# Interface substitutions in a nanobody designed against a Flavobacteriales HIT family protein

The starting design is a 119-residue nanobody (VHH) that uses all three CDRs and part of its framework to cover a loop-rich face of a HIT family protein from Flavobacteriales. All structures and binding outcomes here are computed, not measured.

Target sequence: MSSVFTKIINRVLPAYIVAEDNEHIAFLDINPIAYGHLLVVPKLEVDYIFDIEDPQYIKLFSFAKKVSLAMKKAISCQRISISVIGTEVPHAHIHLIPTNSISDVNFEKEKLSLTHDNMVEITEKIKKFI

Starting nanobody: QVQLQESGGGLVQAGGSLRLSCAASGYISSIYFMGWYRQAPGKEREFVAAIIGKRGIFYADSVKGRFTISRDNAKNTVYLQMNSLKPEDTAVYYCAALKARSRNGELYWGQGTQVTVSS

The predicted pose of the binder on its target:
């Protein structure tokens, strides 16, 4: 049975996709902890990120860097934080989070409630710099 | 288990409107996604519209501006308001639901409701 992220990759479920190549996809987190919080996901469905072998492991992080550079140009923030957790969805993914203070990287805080129009706007802003 | 019951299908002339309903019952406390797909004869089932999480709303390009999805959380029901209907919208419309972003990701389906748009 495929993960929620594999369903997004296969277009069974919709998402706010900002970038994609043959092996990777990036889309906004719909329960964001910060404005512009997004996920970088390998198309390979592997639960634990450290089970990904080289060179696919290295390529995943290179793709994440490319997306982070676009995010930094598109979103007013001090930096982009990177987190790998993986306790909720058994499909490796990298969180990229626009960050101004350590409290912006608190996954236990109340999630932002952005509208569809907000999410479309964020998507288009980031896509300009991919 | 989640049970989904669609209603509101029927025959309508081109340019007309229909409103579909999908009521969810059973173990519904963790439903994360509810949406509509459609399947015309001889075609693959295709995405139409969905509500994901609190406020995520998505439409297929072919229905943007004509269809509106909405939700009544008190009734565990999603609605699809279909305006300016075209013969190309003729299909069986299926409601789908997904429990919270879970490890297995299985979609639950209704039995479908026929929508026929005559020219």

Numbering is sequential along each chain. Binder F33, F47, I52 and F58 surround target P14, while binder Y37 hydrogen-bonds to the backbone of target V12. CDR2 also reaches target T115 and H116. CDR3 lies against target M1, V4 and K7, and its R101 forms salt bridges with target D29 and E88.

Each mutant is made from, and compared with, the best design so far, called the reference.

## 1. I57T and L107Y

Binder I57 makes a backbone hydrogen bond to target H116, and binder L107 rests against target K7. With these substitutions, binding would probably be severely compromised, so the starting design remains the reference. No reliable pose emerges. Threonine is more polar and tyrosine bulkier than the residues they replace, and either could be responsible.

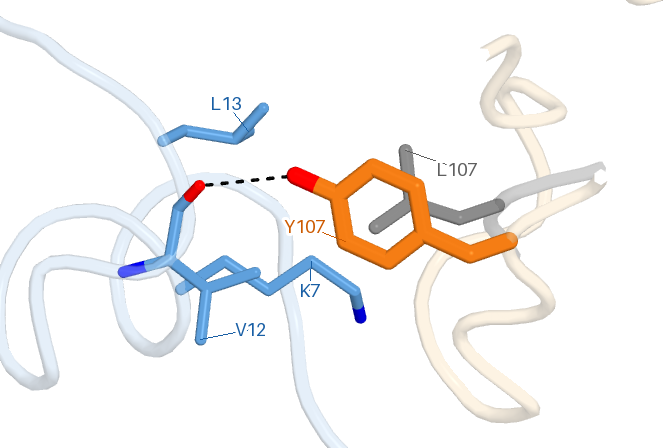
L107Y beside target K7, V12 and L13, with the old side chain gray, the new one orange and target residues blue. Dashes in these pictures mark polar contacts in a single prediction; a bond that most other predictions lack is treated as absent in the text.

## 2. F33N and G53R

Binder F33 covers target L13 and P14, while binder G53 only grazes target I30. The takeaway for this pair is that predicted binding deteriorates sharply, and the reference stands. The mutant cannot be placed with confidence. Asparagine may cover the nonpolar patch poorly, or arginine may not fit where glycine does.

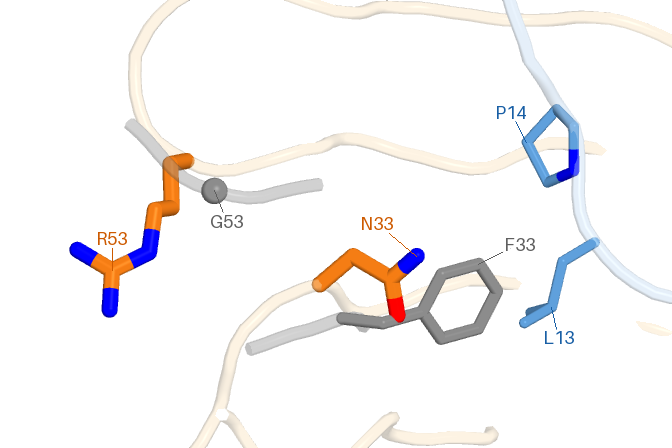
F33N and G53R with target L13 and P14.

## 3. Y32F and F58D

Binder Y32 contacts target I30, and binder F58 lies along target P14, A15 and Y16. This set is predicted to underperform the reference by a wide margin and is dropped. Its pose is uncertain. Placing a charge against a largely nonpolar loop seems costlier than removing a hydroxyl, although the effects are not separated.

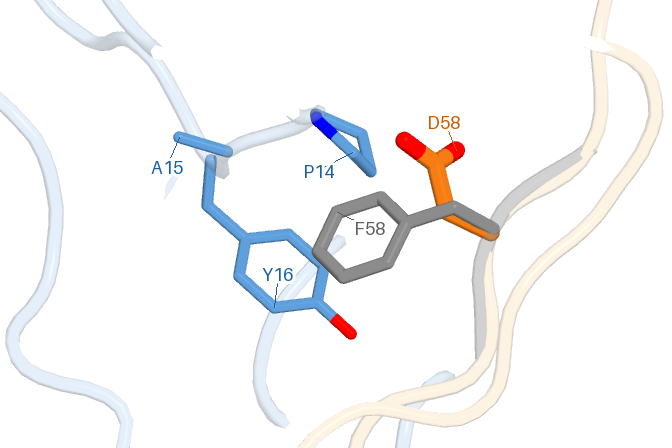
F58D laid onto the earlier design's pose, with target P14, A15 and Y16.

## 4. R55H and G56L

Binder R55 leans on target T115, and binder G56 scarcely reaches target Y16. The mutant registers as much tighter in predicted binding and becomes the reference.

L56 now sits against target Y16 and I30, while H55 skims target residues S113 to H116. Binder Y32 gains a hydrogen bond to target N31, binder Y37 settles against target V12, and binder I52 loosens from target P14 and I30. Added nonpolar contact at position 56 is a plausible cause, but R55H may contribute.

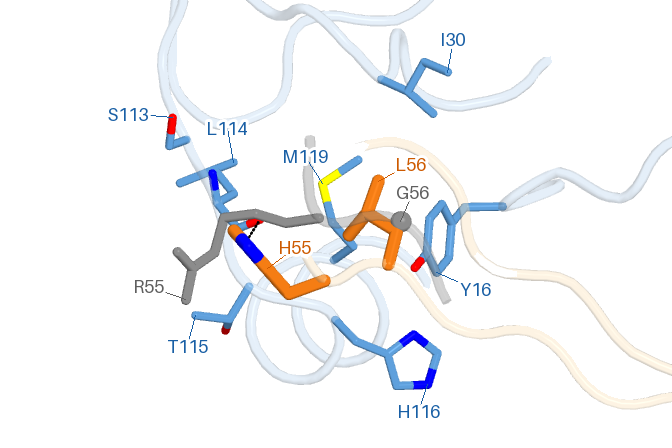
R55H and G56L with target Y16, I30, S113 to H116 and M119.

## 5. F33Y and A100F

Binder F33 contacts target L13 and P14, whereas binder A100 has no consistent partner. If both were replaced, binding would probably be about the same, so the reference is retained. Y33 keeps the same contacts and F100 finds no lasting ones, suggesting that the interface is little disturbed.

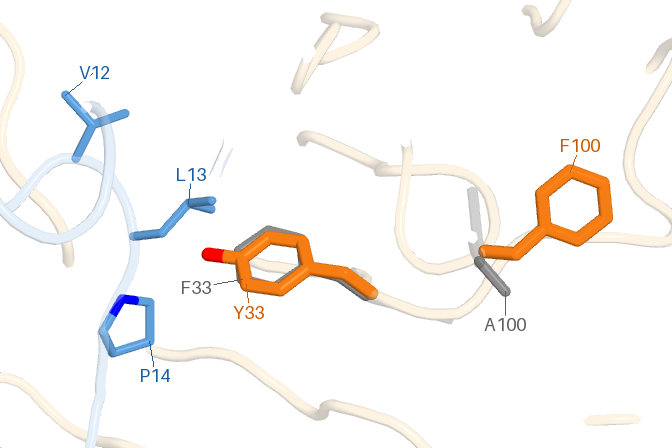
F33Y and A100F with target V12, L13 and P14.

## 6. F58V and R103Y

Binder F58 spans target P14 to Y16, and binder R103 brushes target E88 and P90. The upshot is weaker predicted binding, and neither substitution is kept.

Y103 meets target E88, but V58 has only glancing contact with target P14, Y16 and H116. The hydrogen bonds from binder Y32 and I57 to target N31 and H116 disappear. Valine may be too short to cover the loop, though a cost from R103Y is also possible.

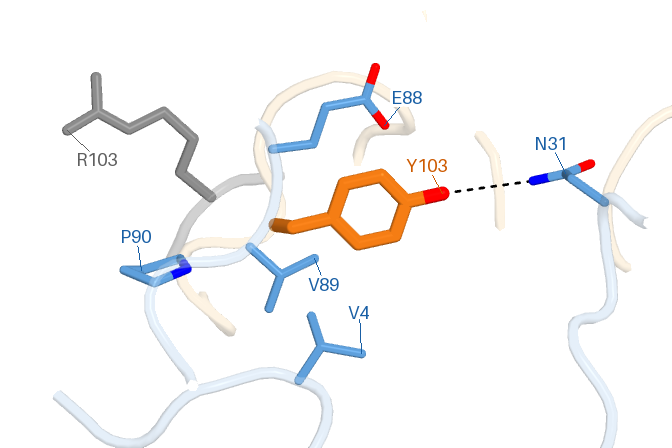
R103Y with target V4, N31, E88, V89 and P90.

## 7. L56D and L107N

Binder L56 contacts target Y16 and I30, and binder L107 contacts target K7. In modelled binding this pair falls far short of the reference and is discarded. No dependable pose is found. Both substitutions put polar groups where leucine packed, and stripping water from those groups is probably costly.

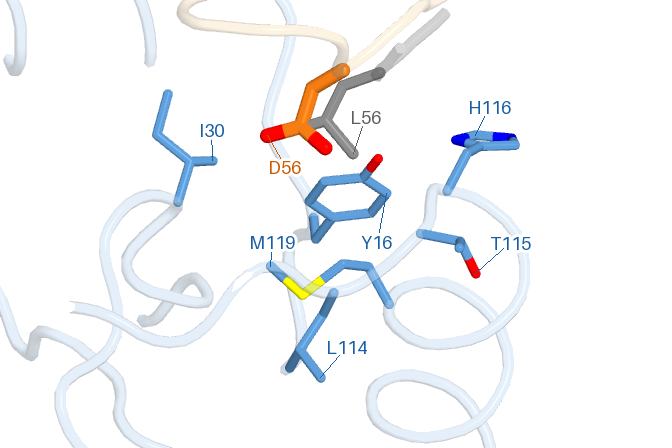
L56D with target Y16, I30, L114 to H116 and M119.

## 8. Y32L and H55D

Binder Y32 touches target I30 and hydrogen-bonds to target N31, while binder H55 skims target S113 to H116. Predicted binding is essentially indistinguishable from that of the reference, which stays. L32 keeps the I30 contact without the hydrogen bond, and D55 remains peripheral. That bond appears dispensable, unless the substitutions offset each other.

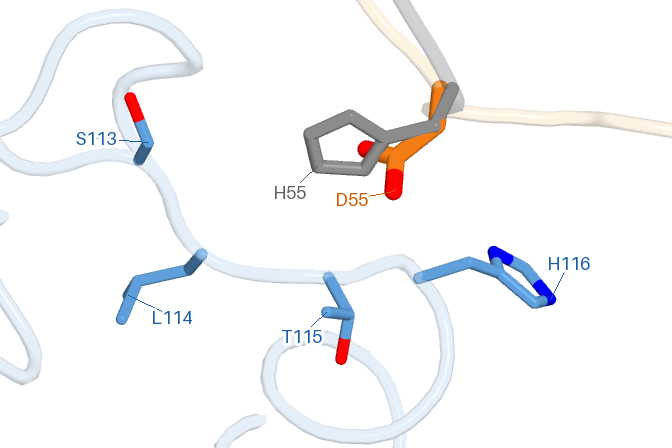
H55D with target S113, L114, T115 and H116.

## 9. F33H and R101Y

Binder F33 covers target L13 and P14, and binder R101 forms a salt bridge with target E88. Making these substitutions would be expected to impair binding greatly, so they are not adopted. H33 retains only target L13, and Y101 has no stable contact. Reduced cover of P14, loss of the charge pair, or both could explain the drop.

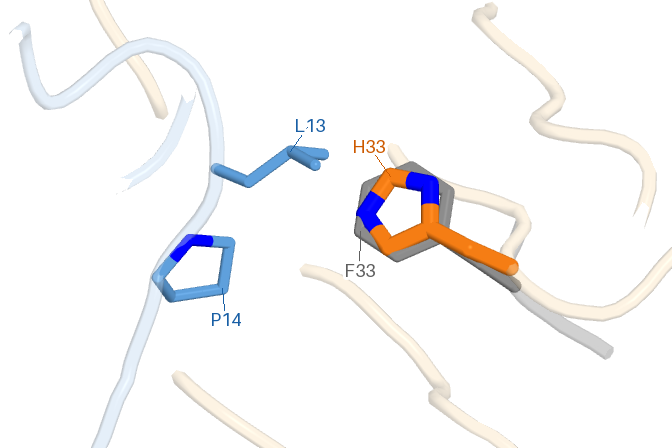
F33H with target L13 and P14.

## 10. Y32L and L107Q

Binder Y32 engages target I30 and N31, and binder L107 lies against target K7. The computed result is that binding deteriorates steeply, leaving the reference in place. The pose is unresolved. Because Y32L is tolerated in mutant 8, L107Q is the likelier cause, perhaps because leucine better suits the hydrocarbon stem of K7.

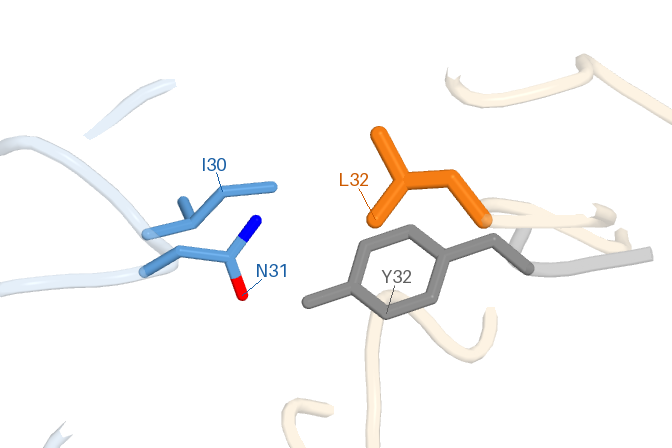
Y32L with target I30 and N31.

## 11. I52W and G105S

Binder I52 only grazes target P14 and I30, and binder G105 makes a backbone hydrogen bond to target K7. This set is predicted to outperform the reference and replaces it.

W52 reaches target V4, I8, L13, P14 and I30. S105 keeps the K7 bond, contacts target V4 and hydrogen-bonds to the backbone of target S2, while binder Y32 loses its packing against target I30. The indole probably fills nonpolar space that isoleucine leaves open, and serine's added bond may also help.

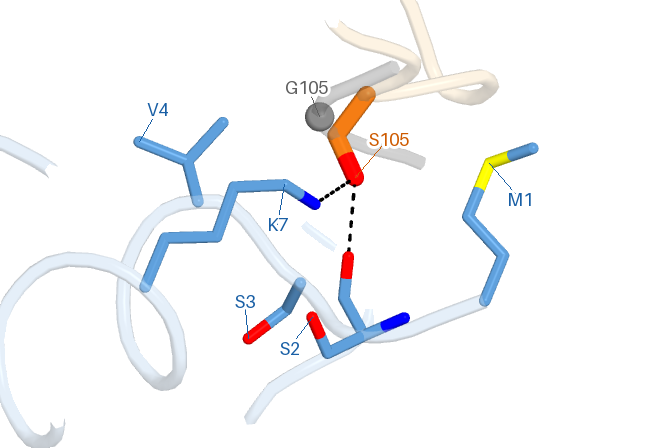
G105S with target M1, S2, S3, V4 and K7.

## 12. F33Y and I57P

Binder F33 contacts target L13 and P14, and the backbone of binder I57 bonds to target H116. The mutant emerges as tighter in the prediction and becomes the reference.

Y33 keeps those contacts, and P57 both preserves the bond and rests against H116, as binder L56 now does. Binder W52 trades target V4 and I8 for a hydrogen bond to the backbone of target P14, and binder Y32 loses its bond to target N31. Since mutant 5 shows no gain with F33Y, proline is the likelier contributor, possibly by stiffening CDR2. The backgrounds differ, however, so this is not established.

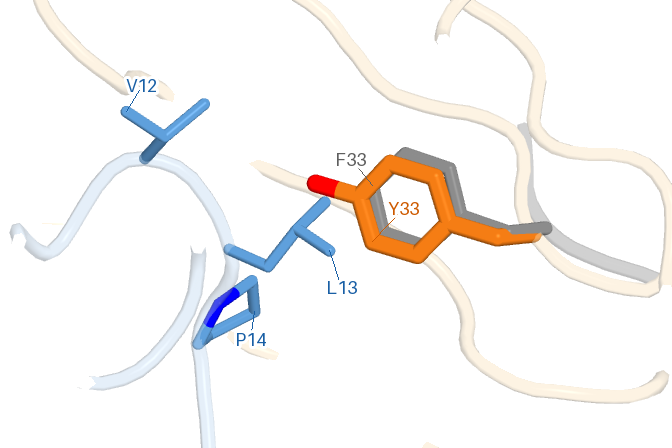
F33Y with target V12, L13 and P14.

## 13. K54P and S102R

Binder K54 has no persistent target contact, and binder S102 touches target E88. With both replaced, binding would probably be little changed, and the reference is kept. P54 stays disengaged, R102 contacts E88 without a salt bridge, and binder Y32 regains its bond to target N31. A positive charge near E88 is apparently not enough for a gain.

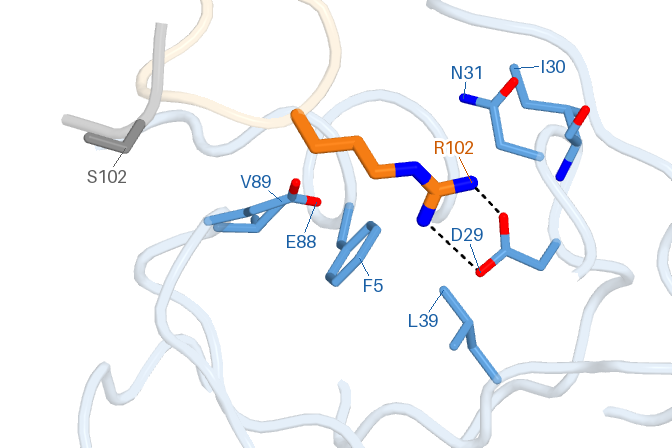
S102R, with the old binder laid onto the new pose, among target residues including D29, I30, N31 and E88.

## 14. Y33L and R103Y

Binder Y33 covers target L13 and P14, while binder R103 lightly touches target M1, D47, T87, E88 and P90. The takeaway here is that predicted binding declines, so the pair is set aside.

L33 contacts only target L13, and Y103 merely brushes target E88. Loss of P14 contact echoes mutant 9, but R103Y also accompanies the decline in mutant 6, so either substitution may be responsible.

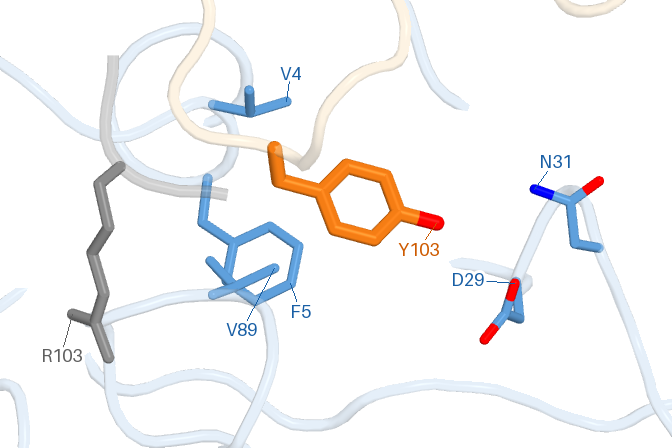
R103Y, with the old binder laid onto the new pose, near target V4, F5, D29, N31 and V89.

## 15. Y32P and F58I

In the current reference, binder Y32 contacts target I30, and binder F58 spans target P14 to Y16. This set is predicted to trail the reference by a large margin and is not retained.

P32 has no lasting contact, while I58 holds the same loop and adds target H116. Binder H55 loses a hydrogen bond to the backbone of target L114, and binder L56 and P57 stop packing against H116. L56 instead meets target T115 and M119, and binder W52 regains target V4. Proline may distort CDR1, or branched isoleucine may shift CDR2, but the contacts do not distinguish these explanations.

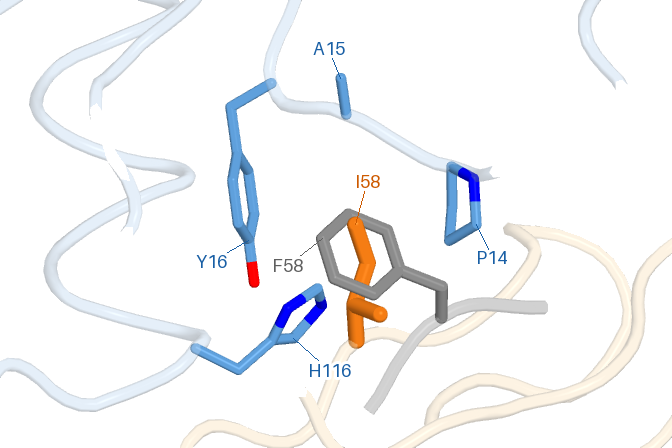
F58I with target P14, A15, Y16 and H116.

## The resulting design and the target's preferences

Mutant 12 is the overall best, with far better predicted binding than the start and a confidently modelled interface. It carries F33Y, I52W, R55H, G56L, I57P and G105S.

Final nanobody: QVQLQESGGGLVQAGGSLRLSCAASGYISSIYYMGWYRQAPGKEREFVAAIWGKHLPFYADSVKGRFTISRDNAKNTVYLQMNSLKPEDTAVYYCAALKARSRNSELYWGQGTQVTVSS

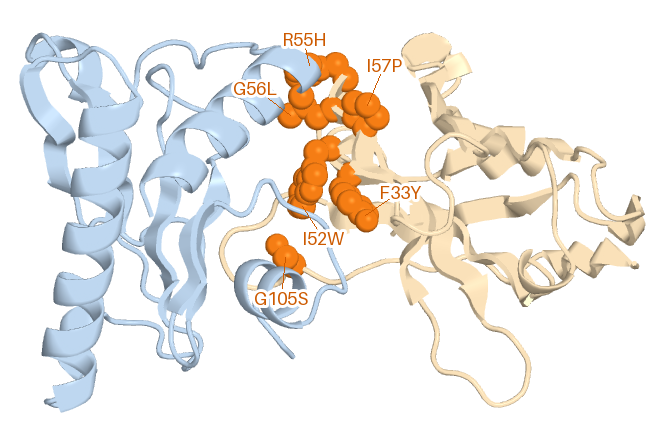
The final complex, with the target pale blue, the binder pale orange and side chains that differ from the start as orange spheres.

The predictions favor broad nonpolar cover of target L13, P14, Y16 and I30, although paired substitutions leave individual preferences as inferences. On the binder, this means phenylalanine or tyrosine at 33, tryptophan at 52, leucine at 56 and phenylalanine at 58, supported by framework Y37 and F47. At the edges, they favor proline at 57 against target H116, serine at 105 near the target's N-terminus, and leucine at 107 against target K7 and L13.

Binder positions 54, 55, 100 and 102 tolerate the replacements tried, and position 32 can accept leucine. The changes to avoid, each seen in a pair with weaker predicted binding, are chiefly polar replacements at 33, 56, 58 or 107, smaller aliphatic side chains at 33 or 58, proline at 32, and tyrosine in place of arginine at 101 or 103.